Q: The target is a DUF1819 family protein from Bacillota: MKNYSAGFTSAGLFKQEIREVLRLRKKGLSRKEIEQAVLDHNLFQMRSEAGIRDKLQKVFQRINSFDETLLESYIEGTRFEENALILYSYLHSYRLPYEFFREIVLYDYLHHQGLLRKVELDLFFERKESEVEEIARWSPRTKQRLISSMLMFFRECGLLTKVEKEVYRITPLHINQQLKEYAHVHFPLLALLTTLR

The starting design is an 81-residue minibinder: SELEKALDKLEKAGMEELAKWVRKQYKEGGNLRDVIRVLLKAIDAIESSSSSSSSESREAIKILQQIAAILVDEEEEEEEQ

Modelled complex:
Amino acid sequence: MKNYSAGFTSAGLFKQEIREVLRLRKKGLSRKEIEQAVLDHNLFQMRSEAGIRDKLQKVFQRINSFDETLLESYIEGTRFEENALILYSYLHSYRLPYEFFREIVLYDYLHHQGLLRKVELDLFFERKESEVEEIARWSPRTKQRLISSMLMFFRECGLLTKVEKEVYRITPLHINQQLKEYAHVHFPLLALLTTLR
Amino acid sequence: SELEKALDKLEKAGMEELAKWVRKQYKEGGNLRDVIRVLLKAIDAIESSSSSSSSESREAIKILQQIAAILVDEEEEEEEQ
């Protein structure tokens, strides 16, 4: 079981950064060669070499779960496949977002007319604070940043669509049939968060 | 069927009573949303245990997720008809 981490406050979608790294990997570059190419050509468009190395480490961590099929689907698919794989990588990487998805999002999708209210995210954090000492130790400012970060991530990848103030529609991410069938066998969490397009 | 294959895996993973119950509910036209809820609770129970990082636990979670994904898809198809 993974430790609880507040690291997802700094975890962007990394859509373009992931795409650049996967393109280089598809060309046959090693991890070292990819790092050098990112630095040499400033592929992340950043001023600081230390900042580039830090983001690259996070990108590699995010795609660590990708096999060659998921890599190919990201590069060759539409933005629908891109978004689904980004969400999968986020839920795979971070325990608290994964638990929120499993415990709240999926339940509301099946039982509450597919609507999620922001107060449910607030109450989820309050419950986790009472159950997990690590989470109880985080400052109130950190917890608010985490709540905002999760909500923004789910909205940007397309899982949540705002329909009213603090009310969101839950929309499973649409992917092509080939990827959906593959996910059912090899990546069932990806299959759970998606629907056939 | 893919559901039967996944239920066979669940039995082999040591969750025979859960697999029997899911199979019965499915055959009898039980509420698939309730079945999915039970599967998600089973995942939560495994992940909350002290042995949740074992290879056996990770495999059981994957199988439960697989069954849940199949049933969610079936609920979506029924809704669209």

Where do they meet?

A: Binder helix 3 lies along the target's Tyr98, Arg102, Leu106, Tyr107 and Leu110, while helix 4 reaches its Lys180, His184, Pro188, Leu192 and Tyr109. Structures and outcomes alike are computed rather than measured, with each effect judged by comparing modelled interfaces. Every step mutates the parent sequence, the best binder design so far.

Q: What does glutamate in place of Asp44 do?

A: Predicted binding is stronger, and the mutation is kept. Asp44 forms a salt bridge with the target's Arg102 and sits near its like-charged Glu103. Glu44 loses the bridge but keeps the unfavorable neighbor, so the contacts don't explain the gain.

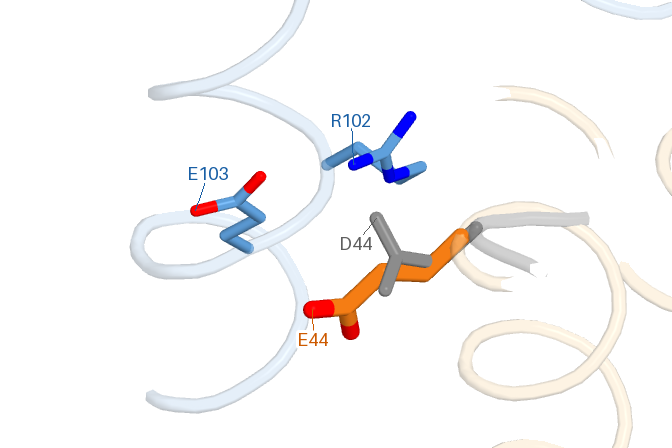
Glutamate in place of Asp44 beside Arg102 and Glu103, with the old side chain gray, the new one orange and target residues blue. Each close-up shows one of several predicted models, with close polar atoms joined by dashes; a bond that most other predictions lack is treated as absent in the text.

Q: And phenylalanine in place of Leu40?

A: It underperforms in silico. Leu40, on helix 3, rests against the target's Leu106. With the larger ring, the binder sits differently, and Phe40 meets the target's His184, Ala191, Leu192 and Thr195. Leucine stays.

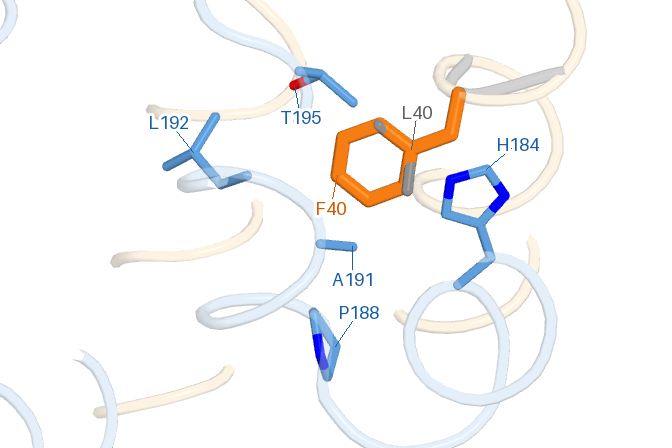
Phenylalanine in place of Leu40 near the target's His184, Ala191 and Leu192, with the old binder overlaid on the new pose.

Q: What about arginine in place of Glu44, with methionine in place of Ile61?

A: Predicted binding is much weaker, with no reliable placement of the binder. Arginine might complement the target's Glu103 but could repel its Arg102. Ile61, on helix 4, only grazes the target's Tyr98. Neither mutation can be blamed individually.

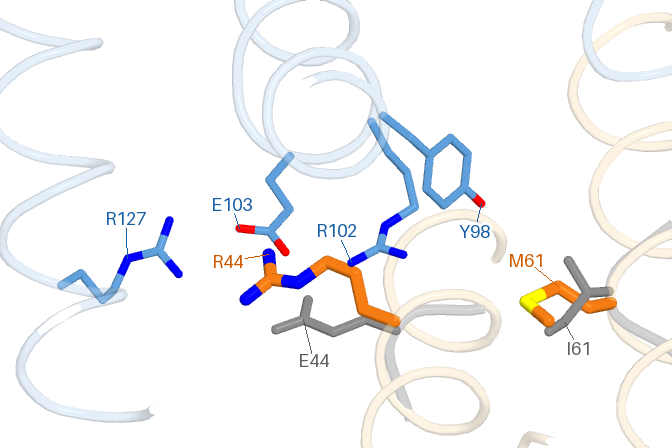
Arginine in place of Glu44 and methionine in place of Ile61, overlaid on the earlier pose near the target's Tyr98, Arg102 and Glu103.

Q: Suppose it is isoleucine in place of Glu44 and serine in place of Ile61?

A: This pair also falls far behind in the prediction, its docking uncertain. It removes an acid near the target's Arg102 and a hydrophobic side chain that may support helix 4. Either loss could matter.

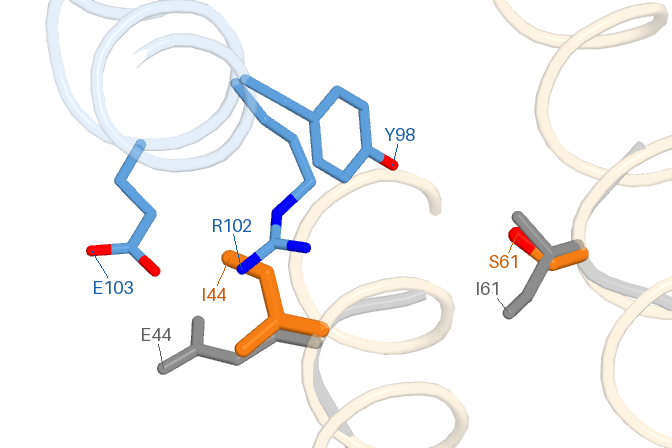
Isoleucine in place of Glu44 and serine in place of Ile61, overlaid on the earlier pose near the target's Tyr98, Arg102 and Glu103.

Q: How do asparagine in place of Asp34 and phenylalanine in place of Ser53 fare?

A: The variant is expected to be a much weaker binder and finds no dependable position. Asp34 on helix 3 only brushes the target's His111, and Ser53, in a loop, its Met1. Such faint contacts don't explain the drop.

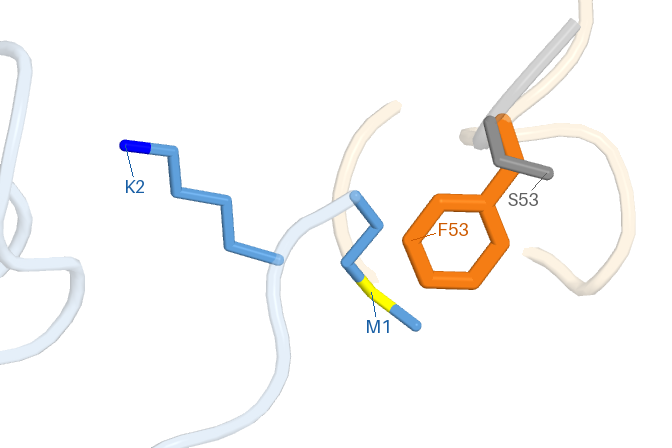
Phenylalanine in place of Ser53, overlaid on the earlier pose by the target's Met1 and Lys2.

Q: Next, alanine in place of Lys62 and glutamate in place of Asp73?

A: They underperform badly in silico, leaving the binding arrangement unresolved. Both are on helix 4. In the parent sequence, Lys62 leans on the target's Pro188, while Asp73 makes a salt bridge to its Lys180 and a hydrogen bond to its His184.

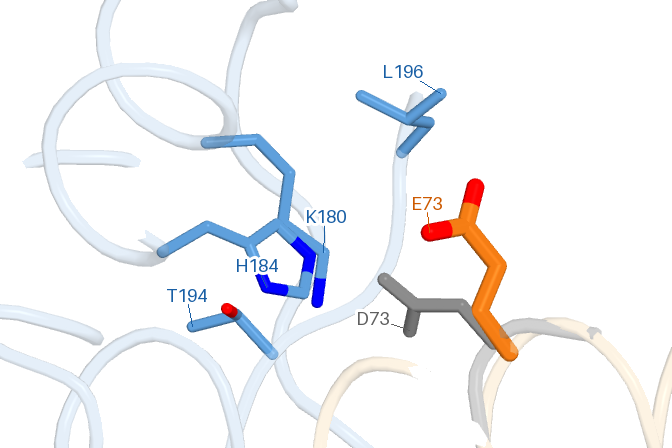
Glutamate in place of Asp73, overlaid on the earlier pose near the target's Lys180 and His184.

Q: And glutamate in place of Asp73 alone?

A: Predicted binding is again far weaker, with no trustworthy placement, so this mutation suffices for a large loss. The charge is unchanged, which suggests that aspartate's shorter reach suits the target's Lys180 and His184.

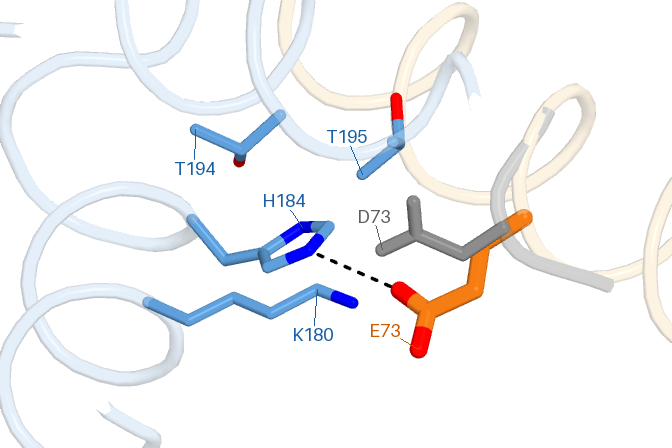
Glutamate in place of Asp73, with the target's Lys180, His184, Thr194 and Thr195.

Q: What follows from glutamate in place of Arg33 and valine in place of Ala69?

A: The design comes out far behind in the prediction and docks unreliably. Arg33, on helix 3, touches the target's Leu110 and hydrogen-bonds to its backbone. Ala69, on helix 4, nestles against the target's Ala191 and Leu192. Charge reversal or crowding by valine could be responsible.

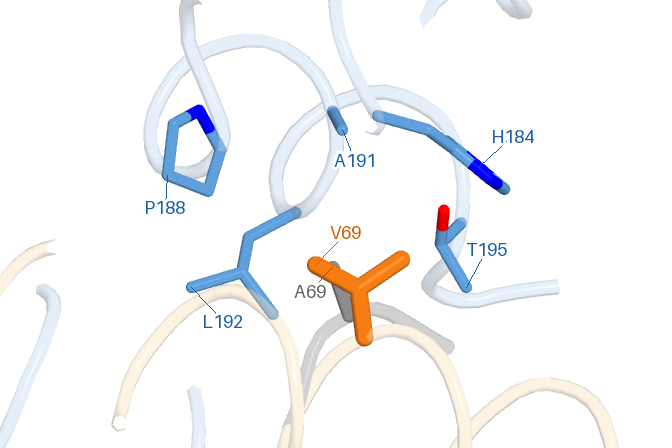
Valine in place of Ala69, near the target's Pro188, Ala191 and Leu192.

Q: What about valine in place of Leu40?

A: It is expected to be a far weaker binder, with no convincing docked position. Valine is shorter and less suited to helices, so it may fail to maintain leucine's contact with the target's Leu106.

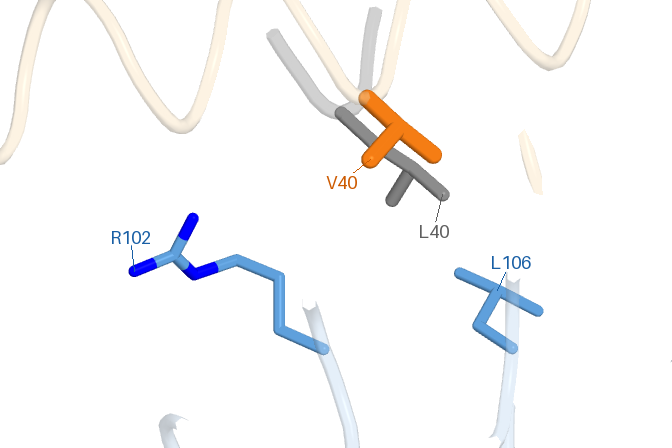
Valine in place of Leu40, with the target's Arg102 and Leu106.

Q: Then isoleucine in place of Val72 and glutamine in place of Glu76?

A: Predicted binding is weaker. On helix 4, Val72 skims the target's Tyr109, Leu110 and Leu192, whereas Ile72 presses on its Thr195 and Leu196. Gln76 keeps the hydrogen bond to the target's Tyr109 and trades the one to Thr195 for bonds to Arg197. Binder Asp73 loses its bond to the target's His184, which may outweigh the additions. The parent sequence stands.

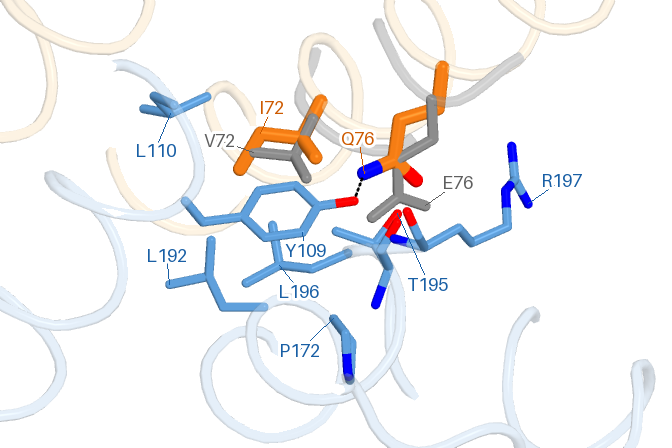
Isoleucine in place of Val72 and glutamine in place of Glu76, near the target's Tyr109, Thr195, Leu196 and Arg197.

Q: How does leucine in place of Gln65 do?

A: It comes out behind in the prediction. Gln65, on helix 4, hydrogen-bonds to the target's Tyr98 and touches its Pro188. Leucine cannot make that bond, and the binder shifts, bringing Leu65 against the target's Tyr109, Leu110 and Leu196. Glutamine stays.

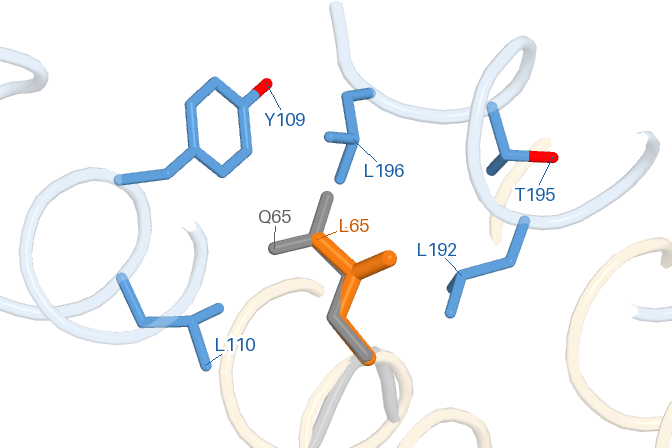
Leucine in place of Gln65 near the target's Tyr109, Leu110 and Leu196, with the old binder overlaid on the new pose.

Q: And alanine in place of Ser52 with aspartate in place of Ser53?

A: The pair outperforms the parent sequence in silico and is carried forward. Both loop serines only graze the target's Met1, as does Ala52, but Asp53 hydrogen-bonds to its backbone, plausibly securing the loop. Binder Arg33, Gln65 and Glu80 also gain contacts with the target's His111, Leu192 and Arg197, respectively.

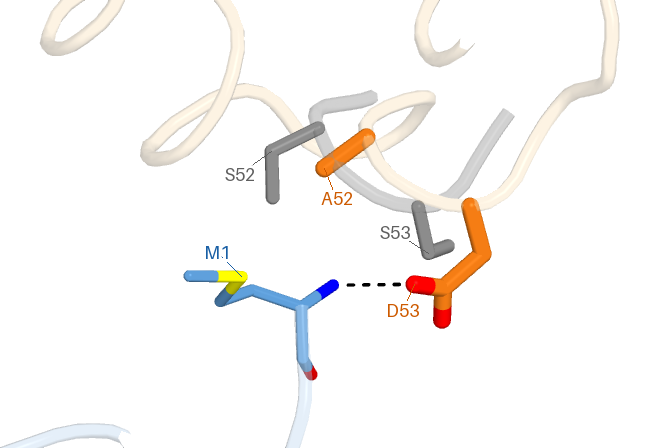
Alanine in place of Ser52 and aspartate in place of Ser53, beside the target's Met1.

Q: What of aspartate in place of Glu44 and methionine in place of Glu47?

A: Predicted binding is much weaker, and the placement is doubtful. Glu44 now touches the target's Arg102, while Glu47, also on helix 3, forms a salt bridge with it and a hydrogen bond to the target's Tyr98. Uncharged methionine cannot supply that bridge, though reversing the earlier gain at 44 may contribute too.

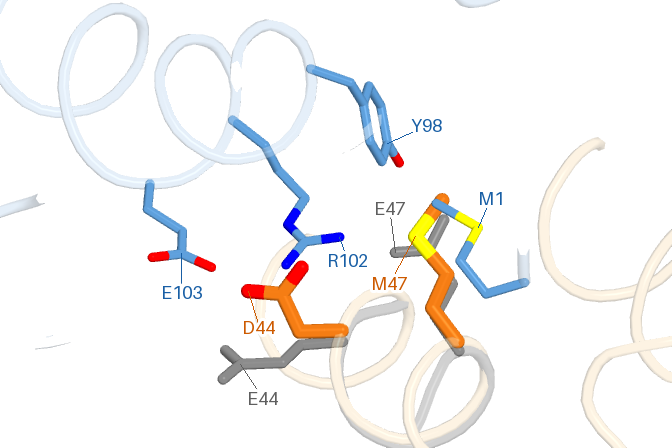
Aspartate in place of Glu44 and methionine in place of Glu47, overlaid on the earlier pose near the target's Tyr98, Arg102 and Glu103.

Q: Now methionine in place of Glu2, phenylalanine in place of Leu40 and threonine in place of Gln65?

A: This is expected to be a stronger binder, and all three are kept. Met2 gives helix 1 a new contact with the target's His184. Phe40 retains leucine's contacts with the target's Arg102 and Leu106 and adds Leu192, which Thr65 gives up while staying on Pro188. Phenylalanine alone underperformed earlier, so the smaller threonine may make room for it, though no mutation is isolated here.

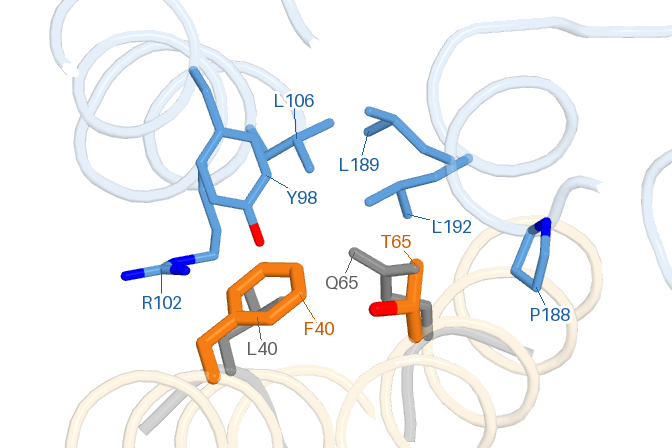
Phenylalanine in place of Leu40 and threonine in place of Gln65, near the target's Arg102, Leu106, Pro188 and Leu192.

Q: What about aspartate in place of Glu44 together with glutamate in place of Asp73?

A: They underperform by a wide margin in silico. Asp44 regains the salt bridge to the target's Arg102, and Glu73 keeps the bonds to its Lys180 and His184 while adding a contact with Thr195. Binder Glu80 loses a contact with the target's Arg197. These contacts hardly explain the drop, but it agrees with the earlier preferences at both positions.

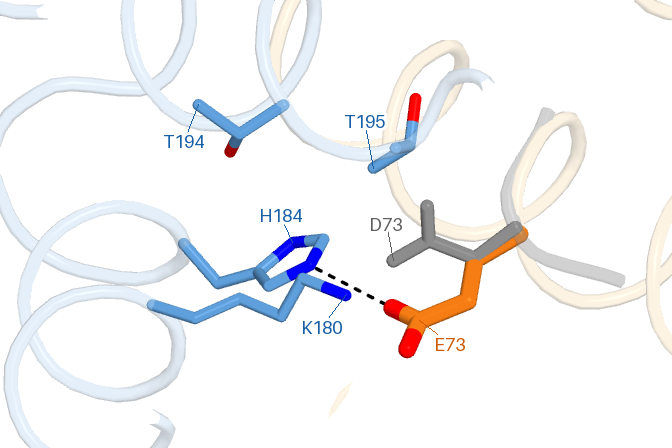
Glutamate in place of Asp73, beside the target's Lys180, His184 and Thr195.

Q: And glutamine in place of Met15 with proline in place of Arg33?

A: The pair comes out ahead in the prediction and joins the parent sequence. Loop position 15 makes no lasting target contact either way. Pro33 gives up arginine's hydrogen bond and its contact with the target's His111 but still rests on Leu110. Binder Arg37 and Val72 gain contacts with the target's Tyr107 and Leu110, respectively. Proline may steady the start of helix 3, although its share is unknown.

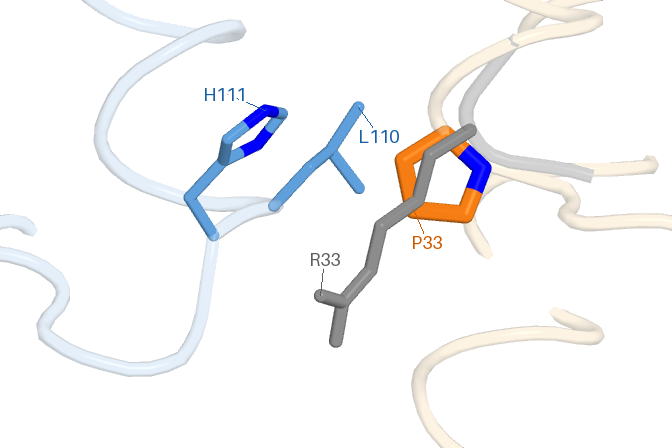
Proline in place of Arg33, beside the target's Leu110 and His111.

Q: What happens with phenylalanine in place of Met2, valine in place of Ile43 and leucine in place of Ala68?

A: Predicted binding is far weaker. Phe2 adds the target's Val185 to the His184 contact, Val43 on helix 3 meets its Arg102 more closely, and Leu68 on helix 4, like alanine, only skims its Leu192. Binder Pro33 and Val72 both lose the target's Leu110, perhaps the costlier change.

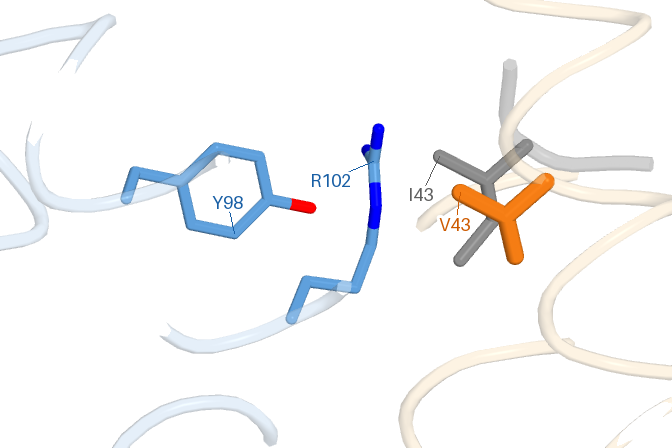
Valine in place of Ile43, near the target's Tyr98 and Arg102.

Q: Which design is best overall?

A: The parent sequence carrying Met2, Gln15, Pro33, Phe40, Glu44, Ala52, Asp53 and Thr65. It is expected to be a much stronger binder than the start, and its interface is modelled with confidence.

Its sequence is: SMLEKALDKLEKAGQEELAKWVRKQYKEGGNLPDVIRVLFKAIEAIESSSSADSSESREAIKILTQIAAILVDEEEEEEEQ

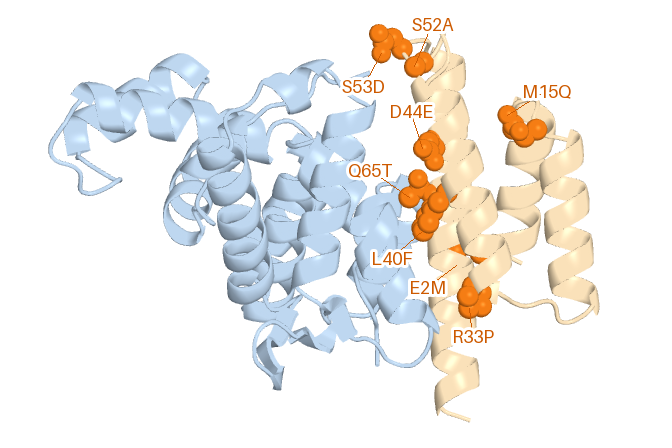
The final complex, with the target pale blue, the binder pale orange and side chains that differ from the start as orange spheres.

Q: What does this target want from a binder?

A: The predictions favor nonpolar cover for the target's Leu110 from binder Pro33, Ile36 and Val72, and for its Leu106 and Leu192 from Phe40, in combination with Thr65 and Met2. Small Ala69 fits against the target's Ala191, and Lys62, Thr65 and Gln66 surround its Pro188.

Around that core they favor acids: binder Glu44 and Glu47 near the target's Arg102, Asp53 at its Met1 backbone, Asp73 at its Lys180 and His184, Glu76 at its Tyr109 and Thr195, and Glu80 at its Arg197.

They disfavor glutamate at binder position 73, aspartate at 44, valine at 40, leucine at 65, and phenylalanine at 40 on its own. Even mutations that preserve charge or add contacts can weaken predicted binding here.